Designing a minibinder against a Bacteroidales HAD family phosphatase

The binder covers a mixed surface on this HAD family phosphatase from Bacteroidales: helices with exposed hydrophobic side chains, charged groups around them, and a neighbouring stretch that offers backbone hydrogen bonds. Every structure and effect described here comes from computational prediction, not measurement.

Target sequence: MDTTIAALFDLDGVIIDTEPQYSIFWDKTGAEYLHDTDHFGMKIKGNTLRQIFDLFFAGHEDWQQQIASDLLKWEKSMRFDLIPGILEFLKALRDNHIRTAIVTSSDNEKLDSLWQAHPELKGYFDTIISADDITRSKPDPEGYLLAARRLGVKPEKAFVFEDSRAGLQAGRAGGMTVVGVATTLSADEITPLADRVINDFTGISPQEILV

Starting binder, 65 residues: MRKYFTLKDVFHFFLGQGLADHASKVAAMEGKDKPLTIEEVLEILKEKGFKDKAVESVKEYLESQ

Backbone model:
């Protein structure tokens, strides 16, 4: 029991390659509401929805409501391409009896769409913590701590895989080792926030990264 | 203590908590300007499939207003 380790995964930008499709949504949104045809998706990169609204849509509550509604619709049409190497890594974790979880700000409806797109994927995770399981989002460690508790693994034996500042902060606040995945932020931006950095899961073994 | 709330109040609560998917689900609802009692808000959320933890957190928030 005391030697059991866990790998705890964010969803977007870690398991599924969703950032390019969100950038398309935000480019269209910037053009429509702000008349910004110059890569608005890049300008908002790495921000939460609240931060985007505060920075670029302050005072436009009706726009914020419509954008949030459109974002939900956009998410239902997204492709869920996998981050390179993730399936091989998950199989290796299972073969080494490493306990696994997803910890995501996504709700169960989005997760159901993911399982339809990738029917085998759910089976690689021992537990899944969604927006429906928590009251405080990242950078609060609630989700990661809940995942570790459900897995019966101490925080110091847990490894968090994250692509965002808030997510890396959540893992660290939970007393866990944080592995930055450079899919949203650059490796240089992640390095000060993480214990380790990878570009994706290609060629990554549990023995190399879970130490 | 306020007696009446709207679904826009719920939208802002979830947005402030960083629960963007929950906020987006509320934003997609009809009648967001309709004045509702706390009890009416909670019934709508239950009908729309929000789980107990989310419903209880909204209740606690609205009661604190």
């Amino acid at each position: 029991m005391d030697t059991t380790i866990a790998a705890l995964f964010d969803l977007d930008g870690v398991i599924i390659d969703t950032e390019p499709q969100y950038s398309i949504f935000w480019d269209k949104t910037g053009a429509e509401y702000l008349h910004d045809t110059d890569h608005f998706g890049m300008k908002i990169k790495g921000n939460t929805l609240r931060q985007i609204f505060d920075l670029f849509f302050a005072g436009h509550e009706d726009w914020q409501q419509q954008i949030a509604s459109d974002l939900l619709k956009w998410e239902k049409s997204m492709r869920f391409d996998l981050i390179p190497g993730i399936l091989e890594f998950l199989k290796a974790l299972r073969d080494n009896h490493i306990r696994t979880a997803i910890v995501t700000s996504s709700d169960n409806e989005k997760l159901d769409s993911l399982w339809q797109a990738h029917p085998e994927l759910k089976g690689y995770f021992d537990t899944i913590i969604s927006a429906d399981d928590i009251t405080r989002s990242k950078p609060d460690p609630e989700g990661y701590l809940l995942a570790a508790r459900r897995l019966g693994v101490k925080p110091e034996k847990a490894f968090v895989f994250e692509d965002s500042r808030a997510g890396l902060q959540a893992g660290r606040a939970g007393g866990m080792t944080v592995v930055g995945v450079a899919t949203t932020l650059s490796a240089d931006e992640i390095t000060p926030l993480a214990d380790r950095v990878i570009n994706d899961f290609t060629g990554i073994s549990p023995q190399e990264i879970l130490v | 203590m306020r007696k009446y709330f709207t679904l826009k109040d719920v939208f802002h609560f979830f947005l402030g908590q960083g629960l963007a998917d929950h906020a987006s689900k509320v934003a997609a609802m009809e009648g967001k300007d309709k004045p509702l009692t706390i009890e009416e808000v909670l019934e709508i959320l239950k009908e729309k499939g929000f789980k107990d933890k989310a419903v209880e957190s909204v209740k606690e928030y609205l009661e604190s207003q």

At the start, the binder's first helix rests F11 against target Q65 and A68, and L15 against target L49, R50 and F53. Its second helix reaches target A68, L72 and D107, while L19 and K53 meet target I134. This design is the current lead until a variant improves on it. Residues belong to the binder unless marked as the target's.

1. Are L to I at position 15 and A to V at position 28 expected to increase affinity? No, a decrease is expected. I15 keeps the same partners and V28 sits closer against target S69 and L72, while K32 loses target Q65. Both new side chains are beta-branched, which may suit their helices poorly.

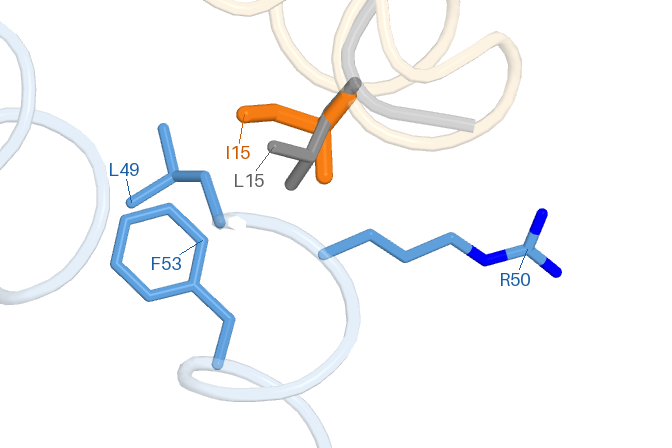
L to I at position 15, with the old side chain gray, the new one orange, and target L49, R50 and F53 blue. Throughout, dashed lines are the polar contacts of just the one model drawn; the description keeps to bonds found in a majority of the models.

2. Do A to M at position 27 and K to L at position 32 make a poorer binder than the current lead? Yes, a far poorer one is predicted. A27 lay against target Q65, A68 and S69, and loop residue K32 against target Q65. The variant cannot be placed reliably, perhaps because methionine overfills alanine's space.

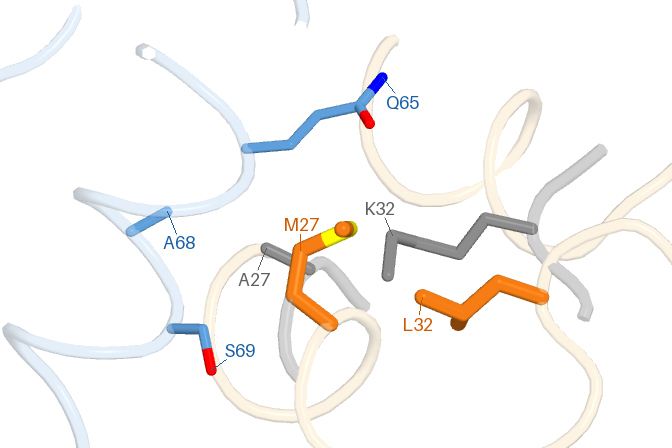
A to M at position 27 and K to L at position 32, with target Q65, A68 and S69.

3. Is it true that G to L at position 18 and A to L at position 28 change binding very little? No, predicted binding deteriorates sharply. G18 only grazed target S137, as A28 did target S69 and L72. No dependable complex emerges; the loop may need glycine's flexibility, though either mutation could be responsible.

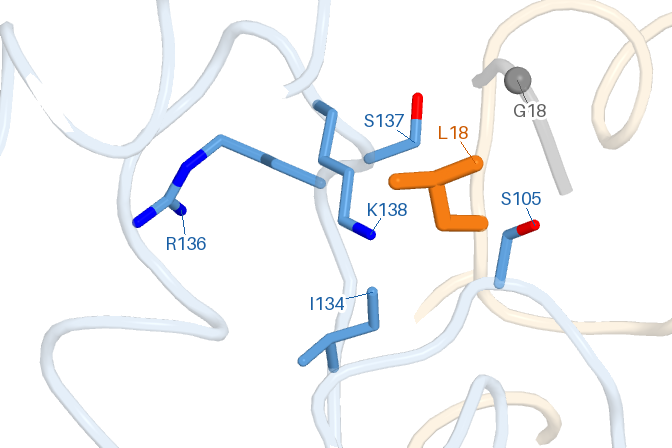
G to L at position 18, overlaid on the lead's pose near target I134, R136 and S137.

4. What follows from L to R at position 19 and K to H at position 25? Predicted binding is reduced. Loop position 19 trades hydrophobic contact with target I134 for a hydrogen bond to the backbone of target A131. H25 still touches target L72 but lacks lysine's salt bridge to target D107. Either loss could matter.

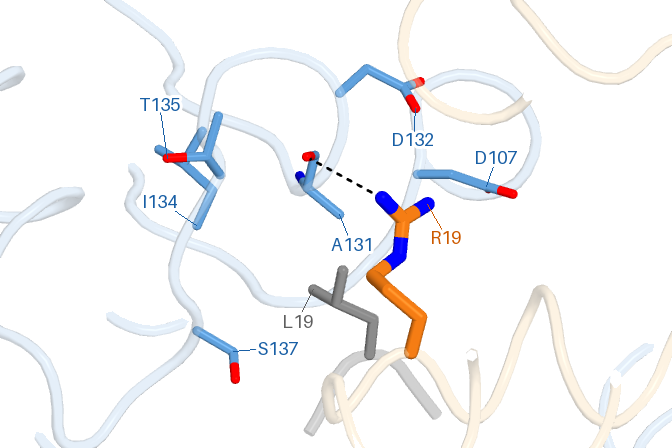
L to R at position 19, with target A131, D132 and I134.

5. Does a variant with G to D at position 16 and A to E at position 20 at least match the current lead? Yes, it is predicted to surpass it, and becomes the lead. D16 forms a salt bridge with target R50, which glycine hardly reached, and H12 gains a hydrogen bond to that arginine. E20 keeps alanine's contact with target L49 and hydrogen-bonds to its backbone. Acidic groups appear to suit this positively charged spot.

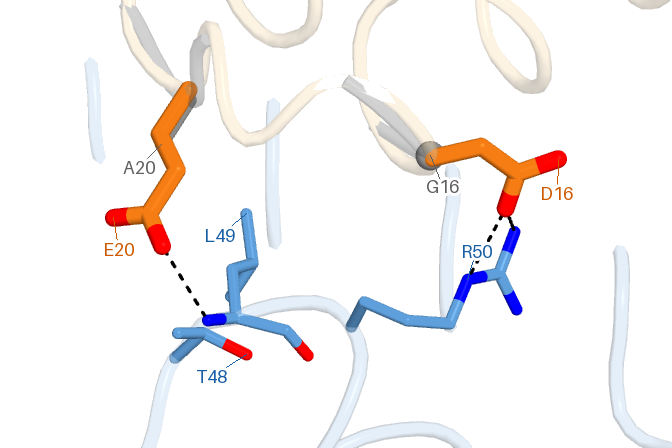
G to D at position 16 and A to E at position 20, with target T48, L49 and R50.

6. Should F to D at position 11 and E to K at position 20 raise affinity? No, a large decrease is expected, and no reliable binding arrangement is found. Aspartate replaces the ring that covered target Q65 and A68, while lysine cannot accept a backbone hydrogen bond from target L49 and may repel target R50.

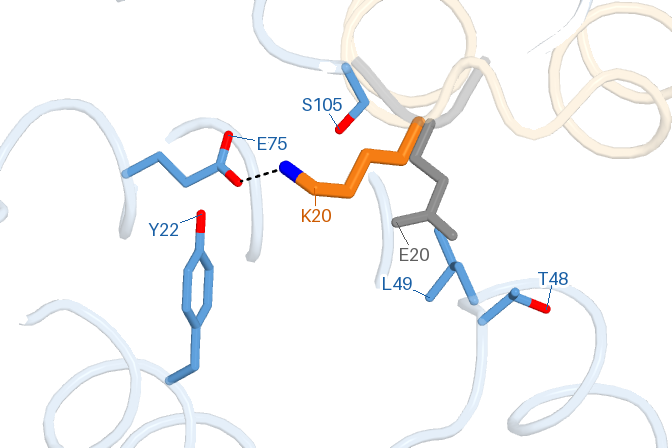
E to K at position 20, with target T48, L49 and E75.

7. Is the variant with L to F at position 15 and L to M at position 19 a poorer binder? Yes, it is modelled as much poorer. F15 keeps leucine's partners, and M19 spreads beyond target I134 and T135, but H12 loses target R50 and K32 loses target Q65. The larger side chains may shift the fit: touching more residues need not help.

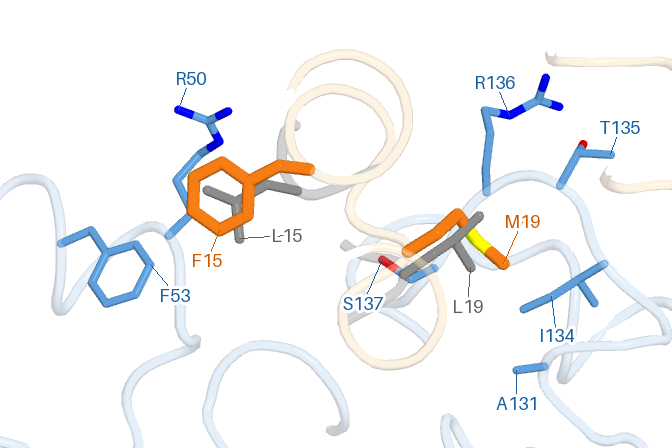
L to F at position 15 and L to M at position 19, with target R50, F53, I134 and T135.

8. Is it true that K to P at position 8 and D to H at position 21 change binding very little? Yes, as computed, so the lead stays. P8 gives up a salt bridge to target D62. H21 replaces an acid uncomfortably near target E75 and D107 and hydrogen-bonds to both. Gain and loss may cancel.

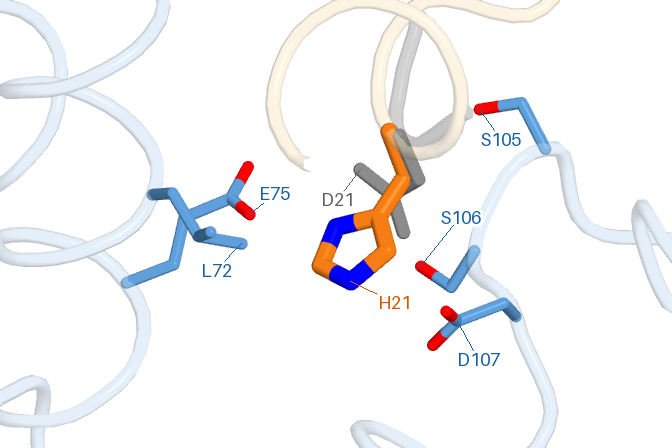
D to H at position 21, with target E75, S106 and D107.

9. What is the consequence of A to D at position 27 and K to E at position 53? Predicted binding is greatly reduced, with no trustworthy placement. Aspartate brings charge to alanine's snug site by target A68. In the fourth helix, K53 bonded to the backbone of target D133, whose acidic surroundings may repel glutamate.

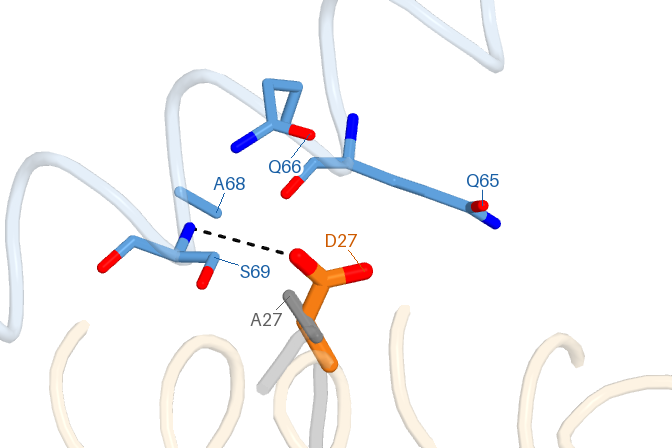
A to D at position 27, with target Q65, A68 and S69.

10. Do D to N at position 16 and Q to M at position 17 meet the current lead's standard? Yes, they are predicted to match it, but are not kept. N16 holds target R50 by a hydrogen bond instead of a salt bridge. Position 17 bonds to target S137 through its backbone, which may explain its tolerance.

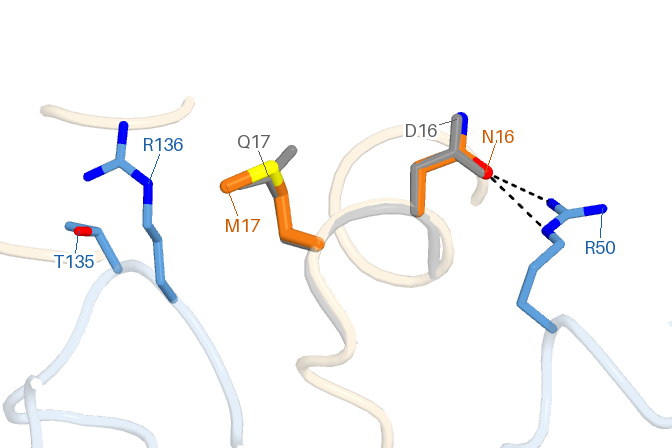
D to N at position 16 and Q to M at position 17, with target R50, T135 and R136.

11. Are H to Y at position 12 and Q to R at position 17 expected to increase affinity? Yes, an increase is expected, and both are carried forward. Histidine hydrogen-bonded to target R50 and E61; tyrosine lies against both and reaches target Q64 with a hydrogen bond. R17 retains the backbone bond to target S137 but approaches the like-charged target R136. Tyrosine's contacts look more favorable, though the mutations are not separated.

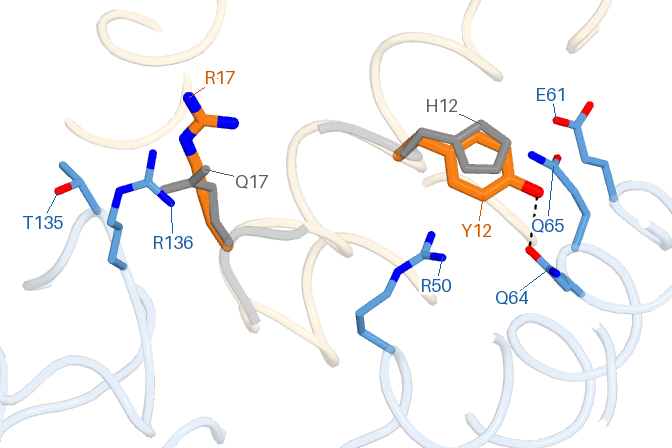
H to Y at position 12 and Q to R at position 17, with target R50, E61, Q64 and R136.

12. Do D to E at position 21 and A to Q at position 28 give a poorer binder? No, an equivalent one is predicted, and the lead stands. E21 remains near the acidic target E75 and D107. Q28 adds contact with target S69 and L72, including a hydrogen bond to the serine's backbone, without evident benefit.

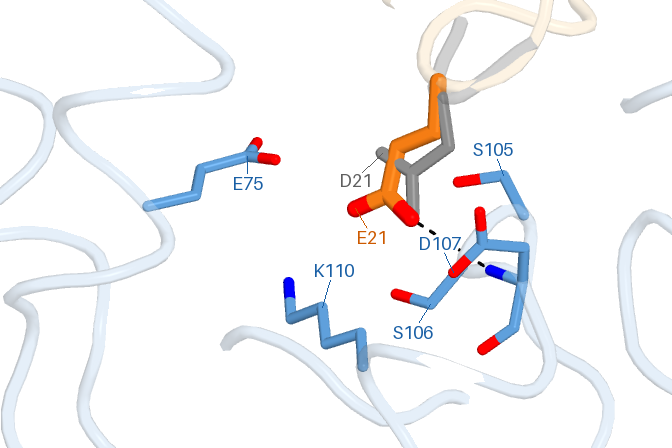
D to E at position 21, with target E75, S106 and D107.

13. Is it true that F to Y at position 11 and R to Q at position 17 leave binding nearly unchanged? No, modelled binding deteriorates badly. Y11 loses phenylalanine's contact with target A68, and Y12 lets go of target R50 and Q64. Q17 keeps the bond to target S137 and served in earlier leads, so the added hydroxyl is the likelier cause.

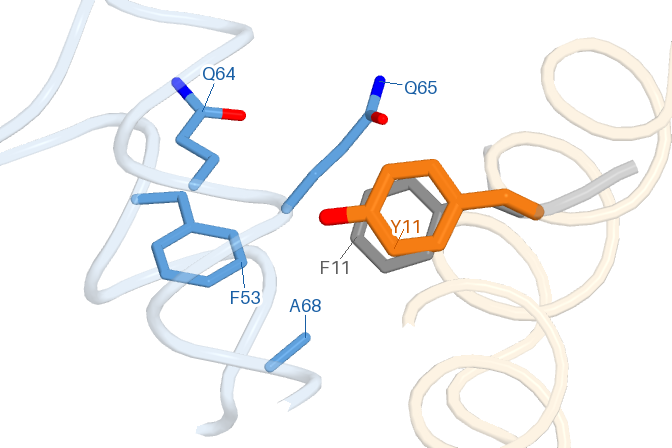
F to Y at position 11, with target F53, Q64, Q65 and A68.

14. What do A to P at position 23 and S to Q at position 24 do to binding? They are predicted to reduce it. Q24 exchanges serine's hydrogen bond to the backbone of target A68 for contact with target A68, L71 and L72. Position 23 makes no lasting contact, but proline may distort the second helix, consistent with E20 losing target L49.

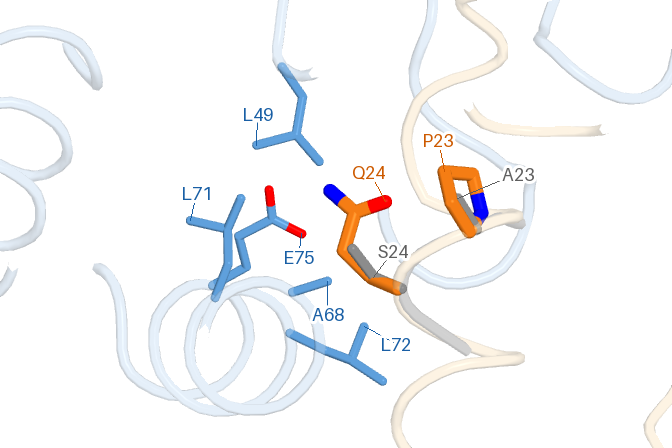
A to P at position 23 and S to Q at position 24, with target L49, A68, L71 and L72.

15. Do S to M at position 24 and K to L at position 53 clear the current lead's bar? Yes, the variant is predicted to surpass it and takes over. M24 trades serine's hydrogen bond for a broad fit against target A68, L71, L72 and E75. L53 also sheds a hydrogen bond but stays against target D133, I134 and T135. Hydrophobic packing plausibly outweighs those losses.

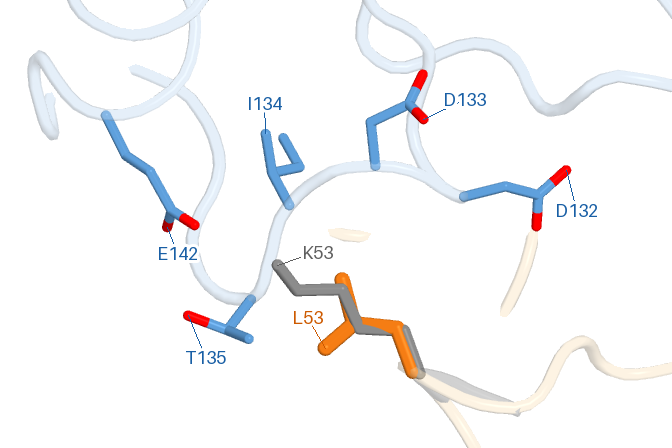
K to L at position 53, with target D133, I134 and T135.

16. Should F to Q at position 11 and D to N at position 21 increase affinity? No, a steep decrease is expected. N21 removes a charge and hydrogen-bonds to target E75, but Q11 scarcely reaches target Q65 and A68, and K8 loses target D62. Since position 21 has tolerated other residues, the missing ring probably matters most.

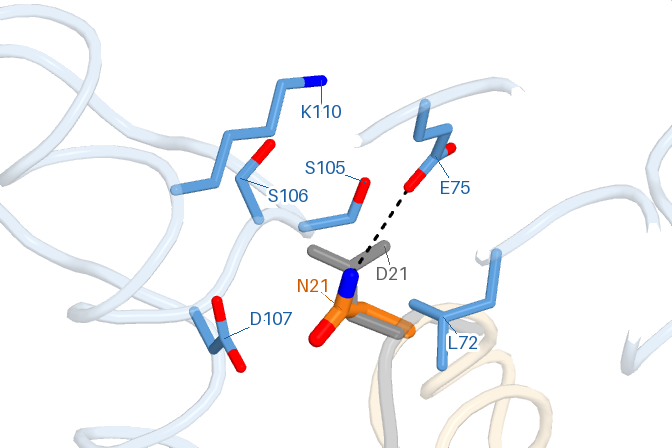
D to N at position 21, with target E75, S106 and D107.

17. Is the variant with M to Q at position 24 and K to L at position 32 a poorer binder? No, it is computed to be equivalent, and the lead is unchanged. Q24 loses target E75 but still covers target A68, L71 and L72, so reach may matter more than hydrophobicity. L32 preserves the contact with target Q65.

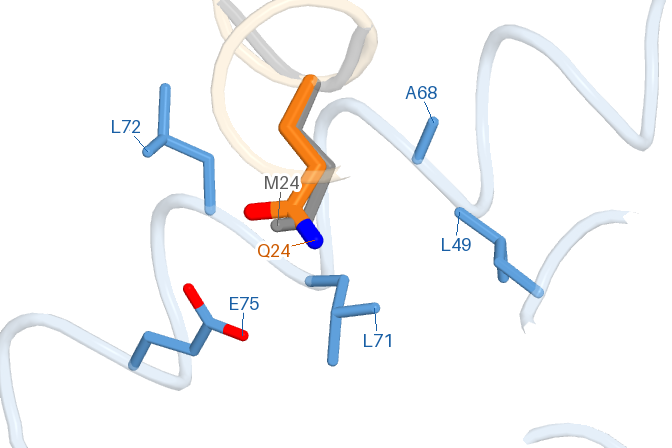
M to Q at position 24, with target A68, L71, L72 and E75.

The best design is variant 15, carrying Y12, D16, R17, E20, M24 and L53. It is predicted to bind far better than the start, with a confidently modelled interface.

Final sequence: MRKYFTLKDVFYFFLDRGLEDHAMKVAAMEGKDKPLTIEEVLEILKEKGFKDLAVESVKEYLESQ

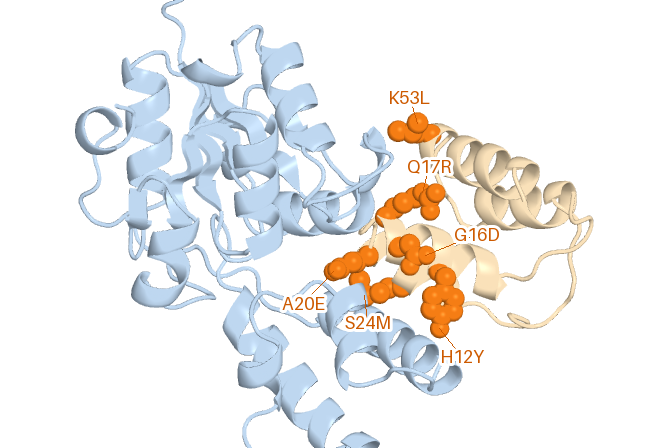
The final complex, with the target pale blue, the binder pale orange and side chains that differ from the start as orange spheres.

The predictions favor a first helix with phenylalanine at position 11 against target Q65 and A68, leucine at 15 against target L49 and F53, and tyrosine at 12 reaching target Q64. Near target R50 and L49, they favor aspartate or asparagine at 16 and glutamate at 20. A long side chain at 24 suits target L71 and L72, and leucines at 19 and 53 suit target I134 and T135. Positions 17, 21 and 32 appear more permissive.

The predictions disfavor polar replacements at 11, reshaping L15 or L19, bulk or charge at 27, lysine at 20, glutamate at 53, leucine at 18 and proline at 23. Because the mutations come in pairs, each single-position preference remains an inference.